# Nanobody design against Pelagibacter nitrogen utilization protein B

The target was nitrogen utilization protein B (NusB), a bacterial transcription antitermination factor, from an unclassified Candidatus Pelagibacter.

Target sequence: MYEQIRLIIVQKIYEKITSSNKDIKFKKHPYIRYIKKIFYAYFEREIDLEKILKKHLDNTKINFNNIDLLLKIILKASIYELCYVKKTPSKVVIDEYLNVTARFYDTNQKKLVNAILDSVYKSQ

Starting nanobody (VHH), 120 residues: QVQLVESGGGLVQPGGSLRLSCAASGFRPHGLTLSWVRQAPGEGFEWVSSIFIGGAKLDGDSAKGRFTTSRDDAKNTLYLQMSNLQPEDTGVYYCATGTFGLIPDGFDSWGQGTQVTVSS

Co-folded model of the target and the binder:
């Protein structure tokens, strides 16, 4: 039984950020190439992803600095897929990251993720 | 301000068990994400595990299969149950919380740490 790919991606990003000088290892997965692609692209483009996130947070009155680390990761990874990976339908990307969000957070955080990703989608 | 105090460390033989506690105060109603992080002598920090607002957990590779994180919301206390401890698990174990605020690496409040020593 293989874990959901977006859950794996956000978990590995979280591990990389929260551990000093650690090489991140990935388990075998049918979609390992895609998982690694998003993982490395996240760090490569993080400054740009953060600018996009902050732009869309301005419409919501929510302070970027008060957003939990994993929630920031969810938002930035999903923004990457929406803005730079056009092969997957946007509604699928949004739904998948909402499912990941619902695993760790309550309705309020899920509503925030939905609002931000909808705003990003509509700005394209 | 969130205050974090770890306890429960000590000396244990290889294969042994310990239960670490982290008492939190100043906790906001919907909670903060709480994490266990460790530092072996002369090394950087290693993330061990986190428990999130909704109660779900993320475990680092070192914790999987051996360590169990739990939280008692009534007591605002985070626990780390460690089993089958090995000398490589020796280090200072910190409870930490973080928003992506002033600290780029994700954690902005730390306890003082509790020493775990695994020695034959």
């Amino acid at each position: 039984m293989y874990e959901q790919i977006r859950l794996i991606i956000v978990q590995k990003i979280y591990e990389k950020i929260t551990s000093s000088n650690k090489d991140i290892k990935f388990k075998k997965h049918p979609y390992i190439r895609y998982i690694k692609k998003i993982f490395y692209a996240y760090f490569e483009r993080e400054i740009d992803l953060e600018k996009i996130l902050k732009k869309h947070l301005d419409n919501t009155k929510i302070n970027f600095n008060n957003i939990d680390l994993l929630l920031k990761i969810i938002l930035k990874a999903s923004i990457y897929e929406l803005c730079y990976v056009k092969k997957t339908p946007s509604k699928v990307v949004i739904d998948e990251y909402l499912n990941v969000t619902a695993r760790f957070y309550d309705t309020n955080q899920k509503k925030l993720v939905n609002a931000i990703l909808d705003s990003v989608y509509k700005s394209q | 301000q969130v205050q974090l105090v770890e306890s429960g460390g000590g000396l244990v033989q290889p294969g042994g068990s310990l239960r670490l506690s982290c008492a939190a105060s100043g906790f906001r109603p919907h909670g903060l994400t709480l994490s266990w992080v460790r530092q072996a002598p002369g090394e950087g920090f290693e993330w061990v595990s986190s428990i999130f607002i909704g109660g779900a957990k993320l475990d680092g590779d070192s914790a999987k299969g051996r360590f169990t994180t739990s939280r008692d919301d009534a007591k605002n206390t985070l626990y780390l149950q460690m089993s089958n401890l090995q000398p490589e698990d020796t280090g200072v174990y910190y409870c930490a919380t973080g928003t992506f605020g002033l600290i780029p690496d994700g954690f902005d409040s730390w306890g003082q740490g509790t020493q775990v020593t695994v020695s034959s």

The target site was largely helical, spanning Gln11 to Thr18, Leu69 to Lys72, and Arg103 and Phe104, with loops contributing Ser20, Lys22, Asn65, Asp68 and Tyr105. Numbering is sequential along each chain and follows no antibody scheme. All structures and binding effects described here were computed, not measured. Each variant was built on the working design, the best so far, and compared with it.

## 1. S50L

With S50L in place, the binder was predicted to underperform the working design. Ser50 in CDR2 had rested against target Tyr14 and hydrogen-bonded to it. The variant had no reliable pose, but leucine lacks a hydroxyl and may have been too large for the space.

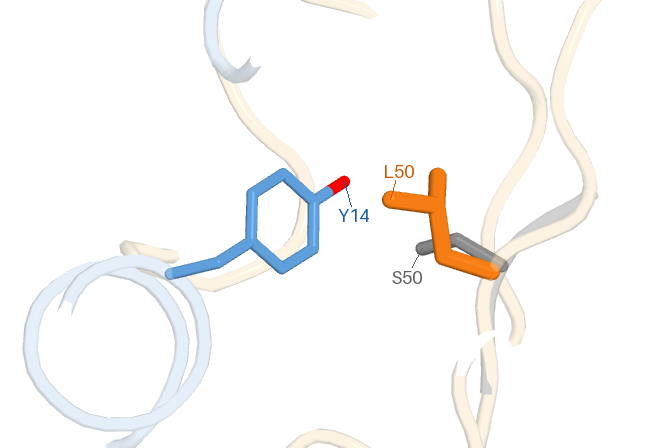
S50L beside target Tyr14, overlaid on the earlier pose, with the old side chain gray, the new one orange and target residues blue. Here and below, any dashes link polar atoms that lie close in one sampled model; the text follows the consensus of the predictions, so the two can differ.

## 2. F52Y

F52Y weakened predicted binding. Phe52 in CDR2 had sat against target Tyr14, Leu70 and Phe104, and the variant could not be placed with confidence. An added hydroxyl plausibly fitted poorly in this mostly nonpolar patch.

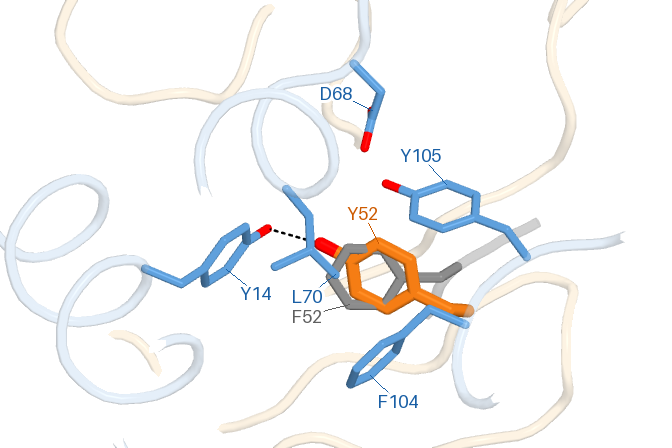
F52Y with target Tyr14, Asp68, Leu70, Phe104 and Tyr105.

## 3. T33V, F52I, G54F and L58W

If tested, T33V, F52I, G54F and L58W together would be expected to come out behind the working design. Valine removed the CDR1 hydroxyl that bonded to target Asp68. In CDR2, isoleucine replaced the Phe52 ring, and large aromatics replaced Gly54 and Leu58, which had both met target Phe104. No dependable pose emerged, and no single replacement could be blamed.

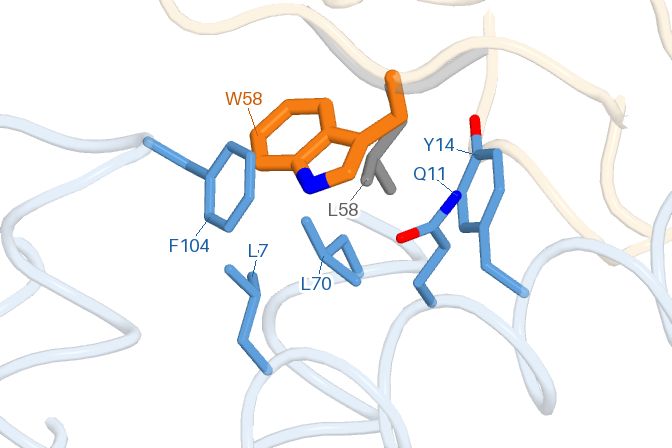
L58W overlaid on the earlier pose, near target Gln11, Tyr14, Leu70 and Phe104.

## 4. L102A

As a result of L102A, predicted affinity rose greatly. Neither leucine nor alanine at this CDR3 position made lasting contact with the target, so the contacts did not explain the gain. The smaller side chain may have let the loop settle more easily. L102A entered the working design.

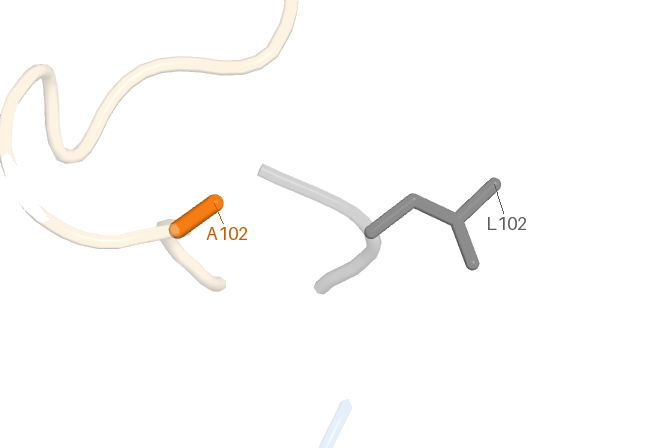
L102A, with the old binder overlaid on the new pose and no target residue close enough to draw.

## 5. H30S and G54T

For H30S with G54T, the predicted verdict was strongly favorable. Position 30 in CDR1 had no stable target contact before or after. Gly54 had offered a backbone hydrogen bond to target Phe104, whereas Thr54 bonded to the backbone of target Arg103 and Phe104 and lay against Phe104 and Tyr105. Binder Ala56 also reached target Arg103, and binder Asp61 gained a backbone hydrogen bond to target Glu15.

Threonine's hydroxyl and methyl seemed suited to a surface mixing exposed backbone with aromatic rings, though its share of the gain was not isolated. Both replacements were carried forward.

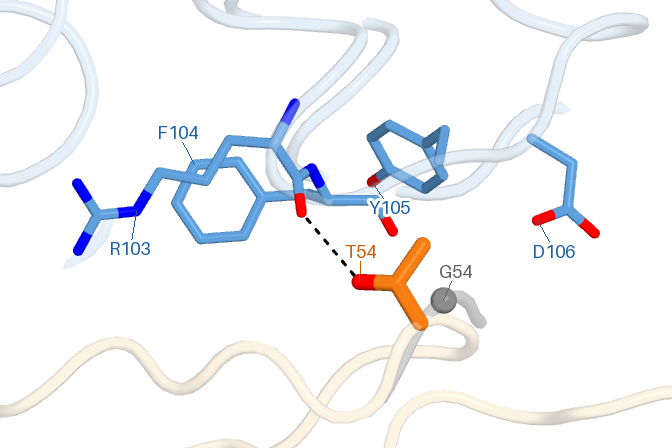
G54T with target Arg103, Phe104, Tyr105 and Asp106.

## 6. K57R and G106A

With K57R and G106A in place, the binder was predicted to roughly match the working design. Arg57 in CDR2 only grazed target Phe104, as lysine had, and CDR3 position 106 traded a slight touch on target Leu69 for one on Thr18. Binder Ile103 gained a backbone bond with target Ile17 and contact with Thr18, while binder Thr54 lost its bond to the target Phe104 backbone. These changes may have cancelled, and neither replacement was kept.

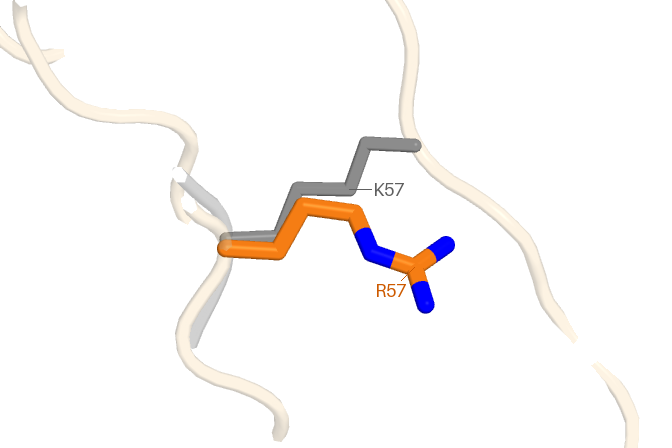
K57R, with no target residue close enough to draw.

## 7. G101Y and F107Y

G101Y with F107Y weakened computed binding. In CDR3, Gly101 had made a backbone hydrogen bond with target Asn65, while Tyr101 leaned on target Ile17 instead. Tyr107 lost the contact that phenylalanine had made with target Thr18. Either loss could have outweighed the new packing.

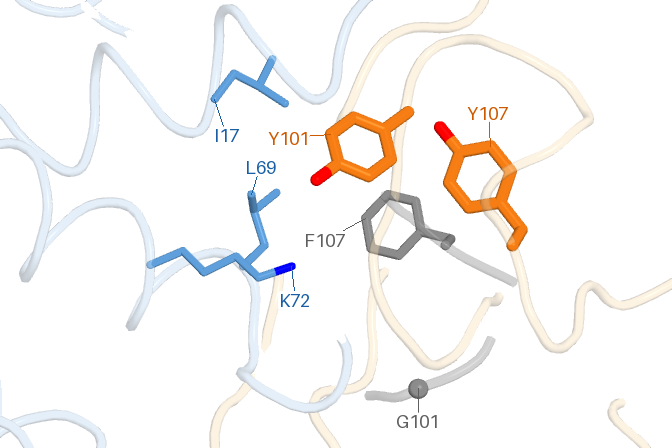
G101Y and F107Y, with the old binder overlaid on the new pose, near target Ile17, Leu69 and Lys72.

## 8. A56Y and F100Y

A56Y with F100Y was expected to come out behind the working design. Tyr56 in CDR2 kept alanine's contacts with target Arg103 and Phe104 and added a hydrogen bond to Arg103. In CDR3, Phe100 had brushed target Asn65, Asn66 and Asp68, and tyrosine brushed only the asparagines. Binder Ile53 gained a backbone bond with target Phe104, but binder Leu58 came away from target Leu70. That lost nonpolar contact may have mattered more than the new bonds.

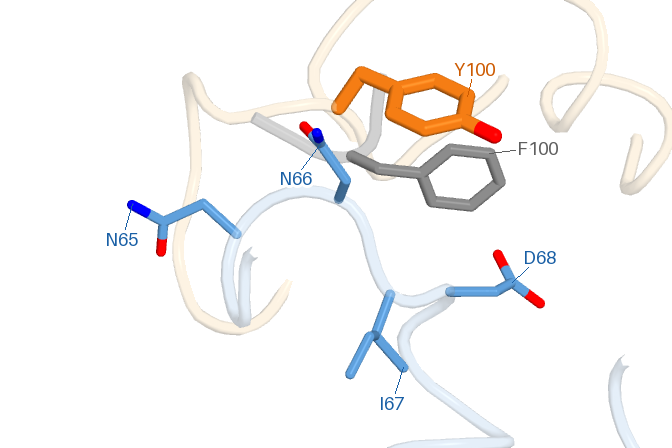
F100Y with target Asn65, Asn66, Ile67 and Asp68.

## 9. D59N

As a result of D59N, predicted affinity fell. This CDR2 residue bonded through its backbone to target Gln11 both before and after, so the contacts left the decline unexplained. Aspartate's charge may have helped indirectly.

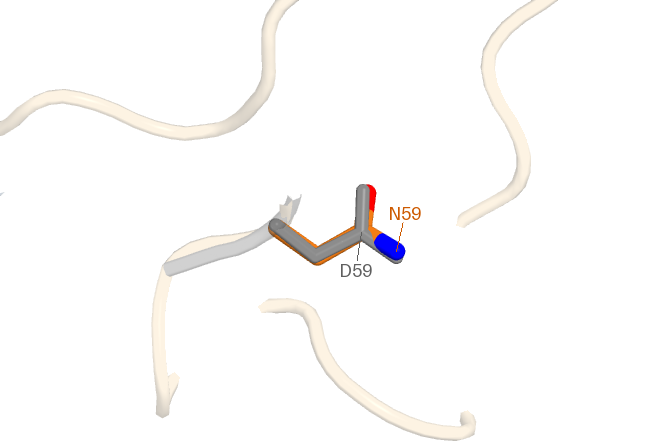
D59N, with no target residue near enough to show.

## 10. D59P

For D59P, the computed verdict was unfavorable. The backbone bond to target Gln11 survived, but binder Ala56 lost contact with target Arg103, and binder Leu58 with target Leu70. Proline may have distorted this stretch of CDR2, and like asparagine it removed the negative charge.

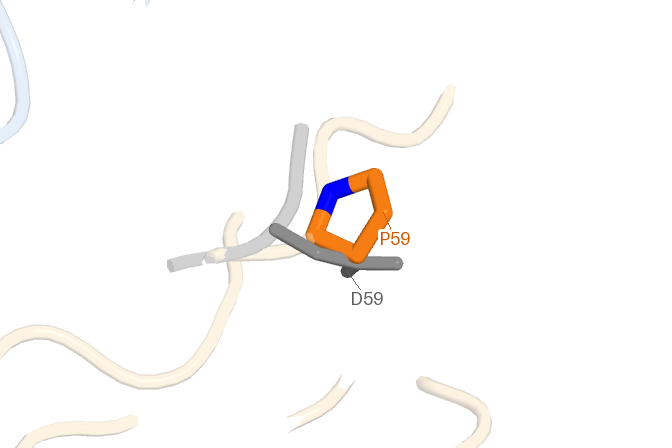
D59P, with no target residue close enough to appear.

## 11. F52Y and I53M

With F52Y and I53M in place, the binder was predicted to fall far short of the working design. Met53 in CDR2 touched target Tyr105 and Asp106, as isoleucine had. Tyr52 stayed against target Leu70, Phe104 and Tyr105 but left Tyr14. Hydrogen bonds disappeared from binder Thr33 to target Asp68, binder Ser50 to target Tyr14, and binder Thr54 to the target Phe104 backbone. Since F52Y had also fared worse alone, its hydroxyl was the likelier disturbance.

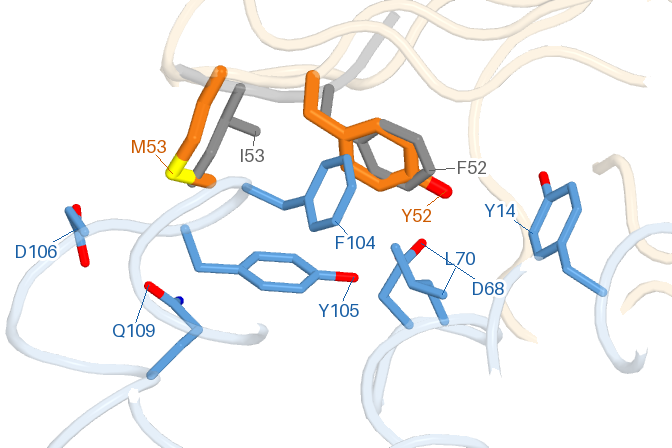
F52Y and I53M with target Tyr14, Asp68, Leu70, Phe104, Tyr105 and Asp106.

## 12. S50N and L58F

S50N with L58F sharply weakened predicted binding. Asn50 retained the hydrogen bond and contact with target Tyr14, and Phe58 retained leucine's contacts with target Gln11, Tyr14, Leu70 and Phe104. However, binder Phe52 parted from target Tyr14, binder Ala56 from target Arg103, and binder Asp61 lost its backbone bond to target Glu15. The larger side chains may have kept their own partners by displacing their neighbors.

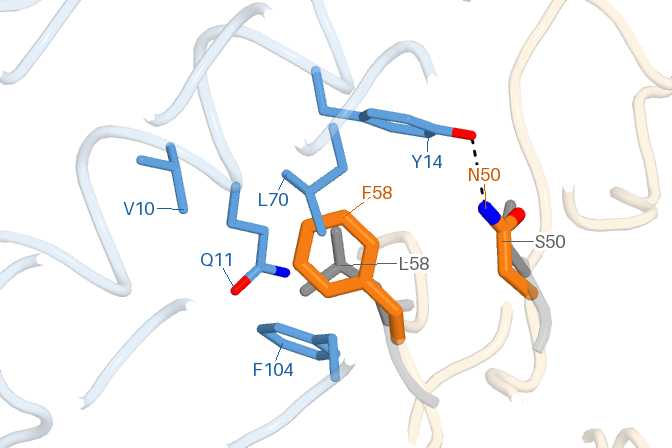
S50N and L58F with target Val10, Gln11, Tyr14, Leu70 and Phe104.

## 13. S50M and F107S

If tested, S50M with F107S would be expected to finish far behind the working design. Met50 touched target Tyr14 without the hydrogen bond, and Ser107 no longer held target Thr18. Binder Asp61 gained contact with target Glu15, but binder Thr33 lost its bond to target Asp68, binder Phe45 a backbone bond to target Ser20, and binder Phe52 its contact with target Tyr14. Crowding at position 50 again seemed plausible, alongside the missing ring at 107.

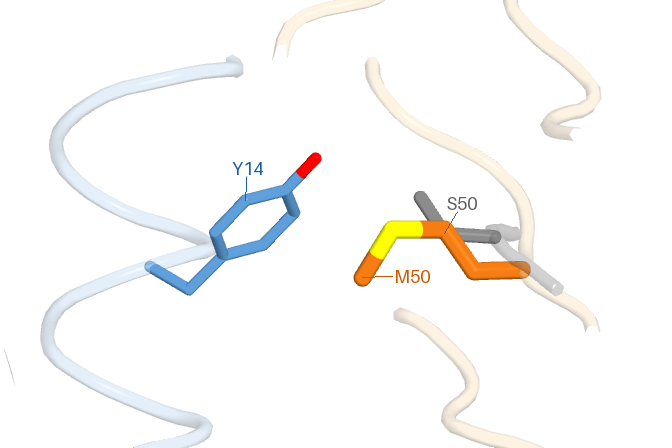
S50M beside target Tyr14.

## 14. T33M, F52Y, T54N and F107Y

As a result of T33M, F52Y, T54N and F107Y, predicted affinity dropped steeply. The replaced residues had held target Asp68, the aromatic patch around target Phe104, and target Thr18. With no trustworthy pose, their effects could not be separated, although F52Y had already been unfavorable alone.

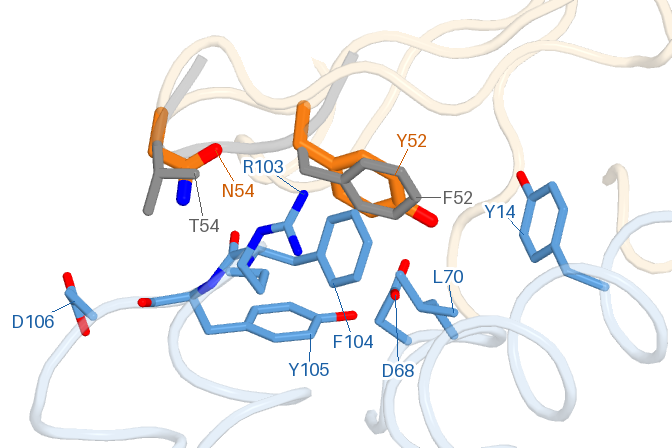
F52Y and T54N with target Tyr14, Leu70, Arg103, Phe104 and Tyr105.

## 15. T33F and L58I

For T33F with L58I, the predicted verdict was strongly unfavorable. Phe33 lay against target Asp68 but could not hydrogen-bond to the carboxylate as threonine had. Ile58 kept leucine's partners. The pose shifted, and framework residues Phe45 and Trp47 lost their backbone bonds to target Ser20 and Ser19, respectively. Binder Lys64 formed a salt bridge with target Glu15 but also approached the like-charged target Lys12. The bulky ring may have driven the shift, though it was not tried alone.

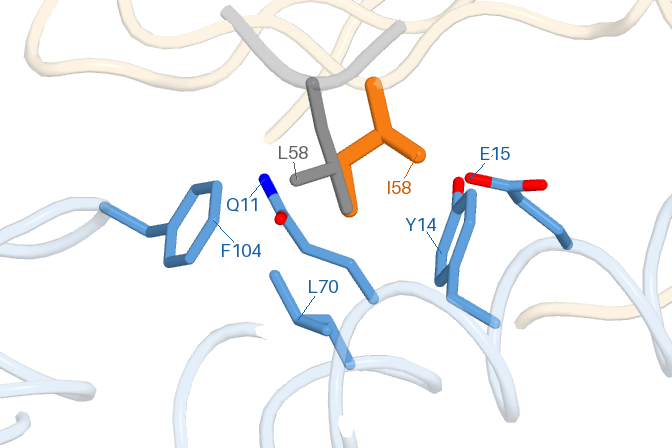
L58I with target Gln11, Tyr14, Glu15, Leu70 and Phe104.

## 16. G101I

With G101I in place, the binder was predicted to underperform the working design. Isoleucine gave up the backbone bond to target Asn65 and only skimmed target Ile17. Tyrosine had lost the same bond, suggesting that it depended on glycine's small size or flexibility.

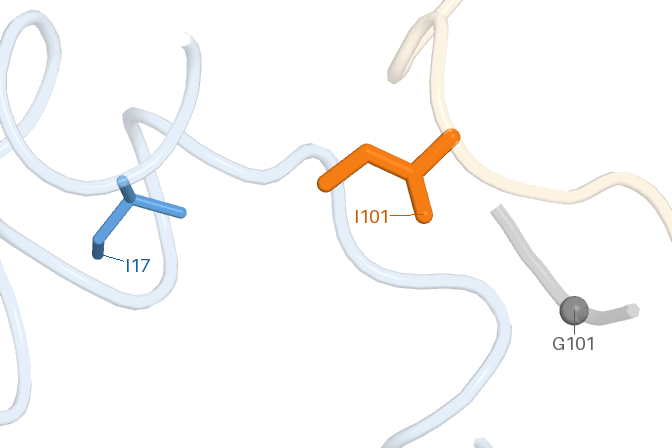
G101I near target Ile17, with the old binder overlaid on the new pose.

## 17. K57T, G98E, P104R and G106P

K57T, G98E, P104R and G106P together improved predicted binding. In CDR3, Gly98 had made no lasting contact, whereas Glu98 hydrogen-bonded to target Tyr14 and the target Leu69 backbone, despite lying near the like-charged target Asp68. Pro106 rested on target Thr18, where glycine had only brushed target Leu69. Thr57 still grazed target Phe104, and binder Arg104 made a new, faint contact with target Glu46. Binder Ile53 and Thr54 gained backbone bonds with target Phe104.

Glutamate's reach and proline's compact, rigid ring were plausible contributors, but neither was isolated. All four replacements joined the working design.

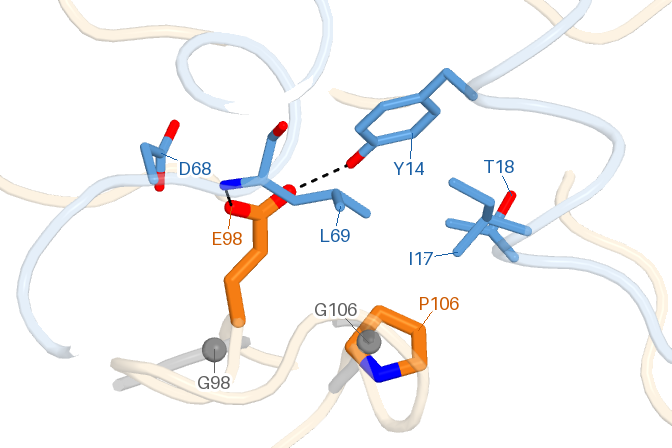
G98E and G106P with target Tyr14, Ile17, Thr18, Asp68 and Leu69.

## 18. S50E, G101I, R104I and F107Y

S50E, G101I, R104I and F107Y together were expected to come out far behind the working design, and no pose was convincing. Glutamate put a larger, charged group where Ser50 had met target Tyr14, and binder Arg104 had made only slight contact with target Glu46. Gly101 and Phe107 had held target Asn65 and Thr18. Only G101I had been tried alone, also unfavorably.

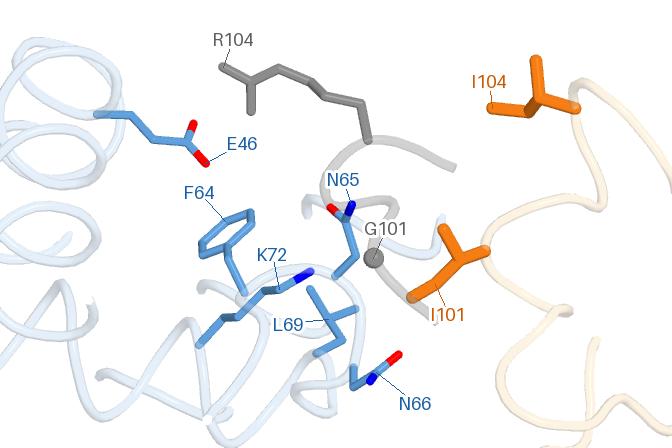
G101I and R104I overlaid on the earlier pose, near target Glu46, Asn65, Asn66, Leu69 and Lys72.

## The best design

Variant 17 was the best overall, carrying H30S, G54T, K57T, G98E, L102A, P104R and G106P. It was predicted to bind far better than the starting nanobody, and its interface was modelled with confidence.

Final sequence: QVQLVESGGGLVQPGGSLRLSCAASGFRPSGLTLSWVRQAPGEGFEWVSSIFITGATLDGDSAKGRFTTSRDDAKNTLYLQMSNLQPEDTGVYYCATETFGAIRDPFDSWGQGTQVTVSS

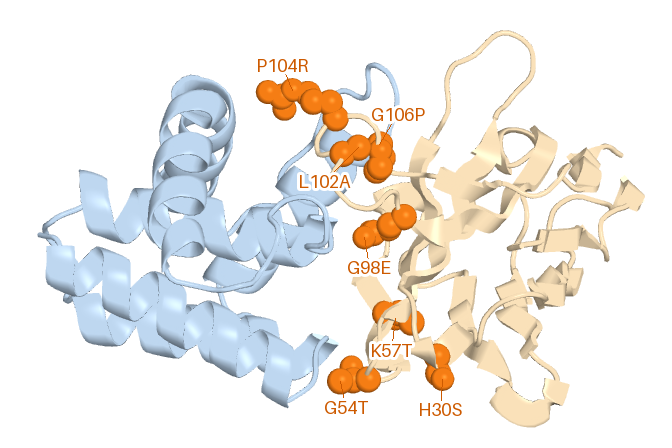
The final complex, with the target pale blue, the binder pale orange and side chains that differ from the start as orange spheres.

## What the target wanted from a binder

The predictions favored a close-fitting CDR2 over target Tyr14, Leu70, Phe104 and Tyr105: small, polar Ser50, nonpolar Phe52 and Leu58, and Thr54 to reach the target backbone. Binder Thr33 supplied a hydroxyl for target Asp68, and binder Asp59 was preferred to asparagine or proline. In the unaltered framework, Trp47 covered target Tyr14, Glu15 and Thr18, Phe45 bonded to target Ser20, and Glu46 and Asp61 formed salt bridges with target Lys22 and Lys12, respectively.

In CDR3, the predictions favored glycine at 101, alanine over leucine at 102, and phenylalanine at 107 against target Thr18. Glu98 and Pro106 were supported only as part of a group.

The changes to avoid on these predictions were larger side chains at binder positions 50 and 101 and tyrosine at 52. Nonpolar residues at 33 and replacements at 58 or 107 also appeared only in weaker variants, though always alongside other changes.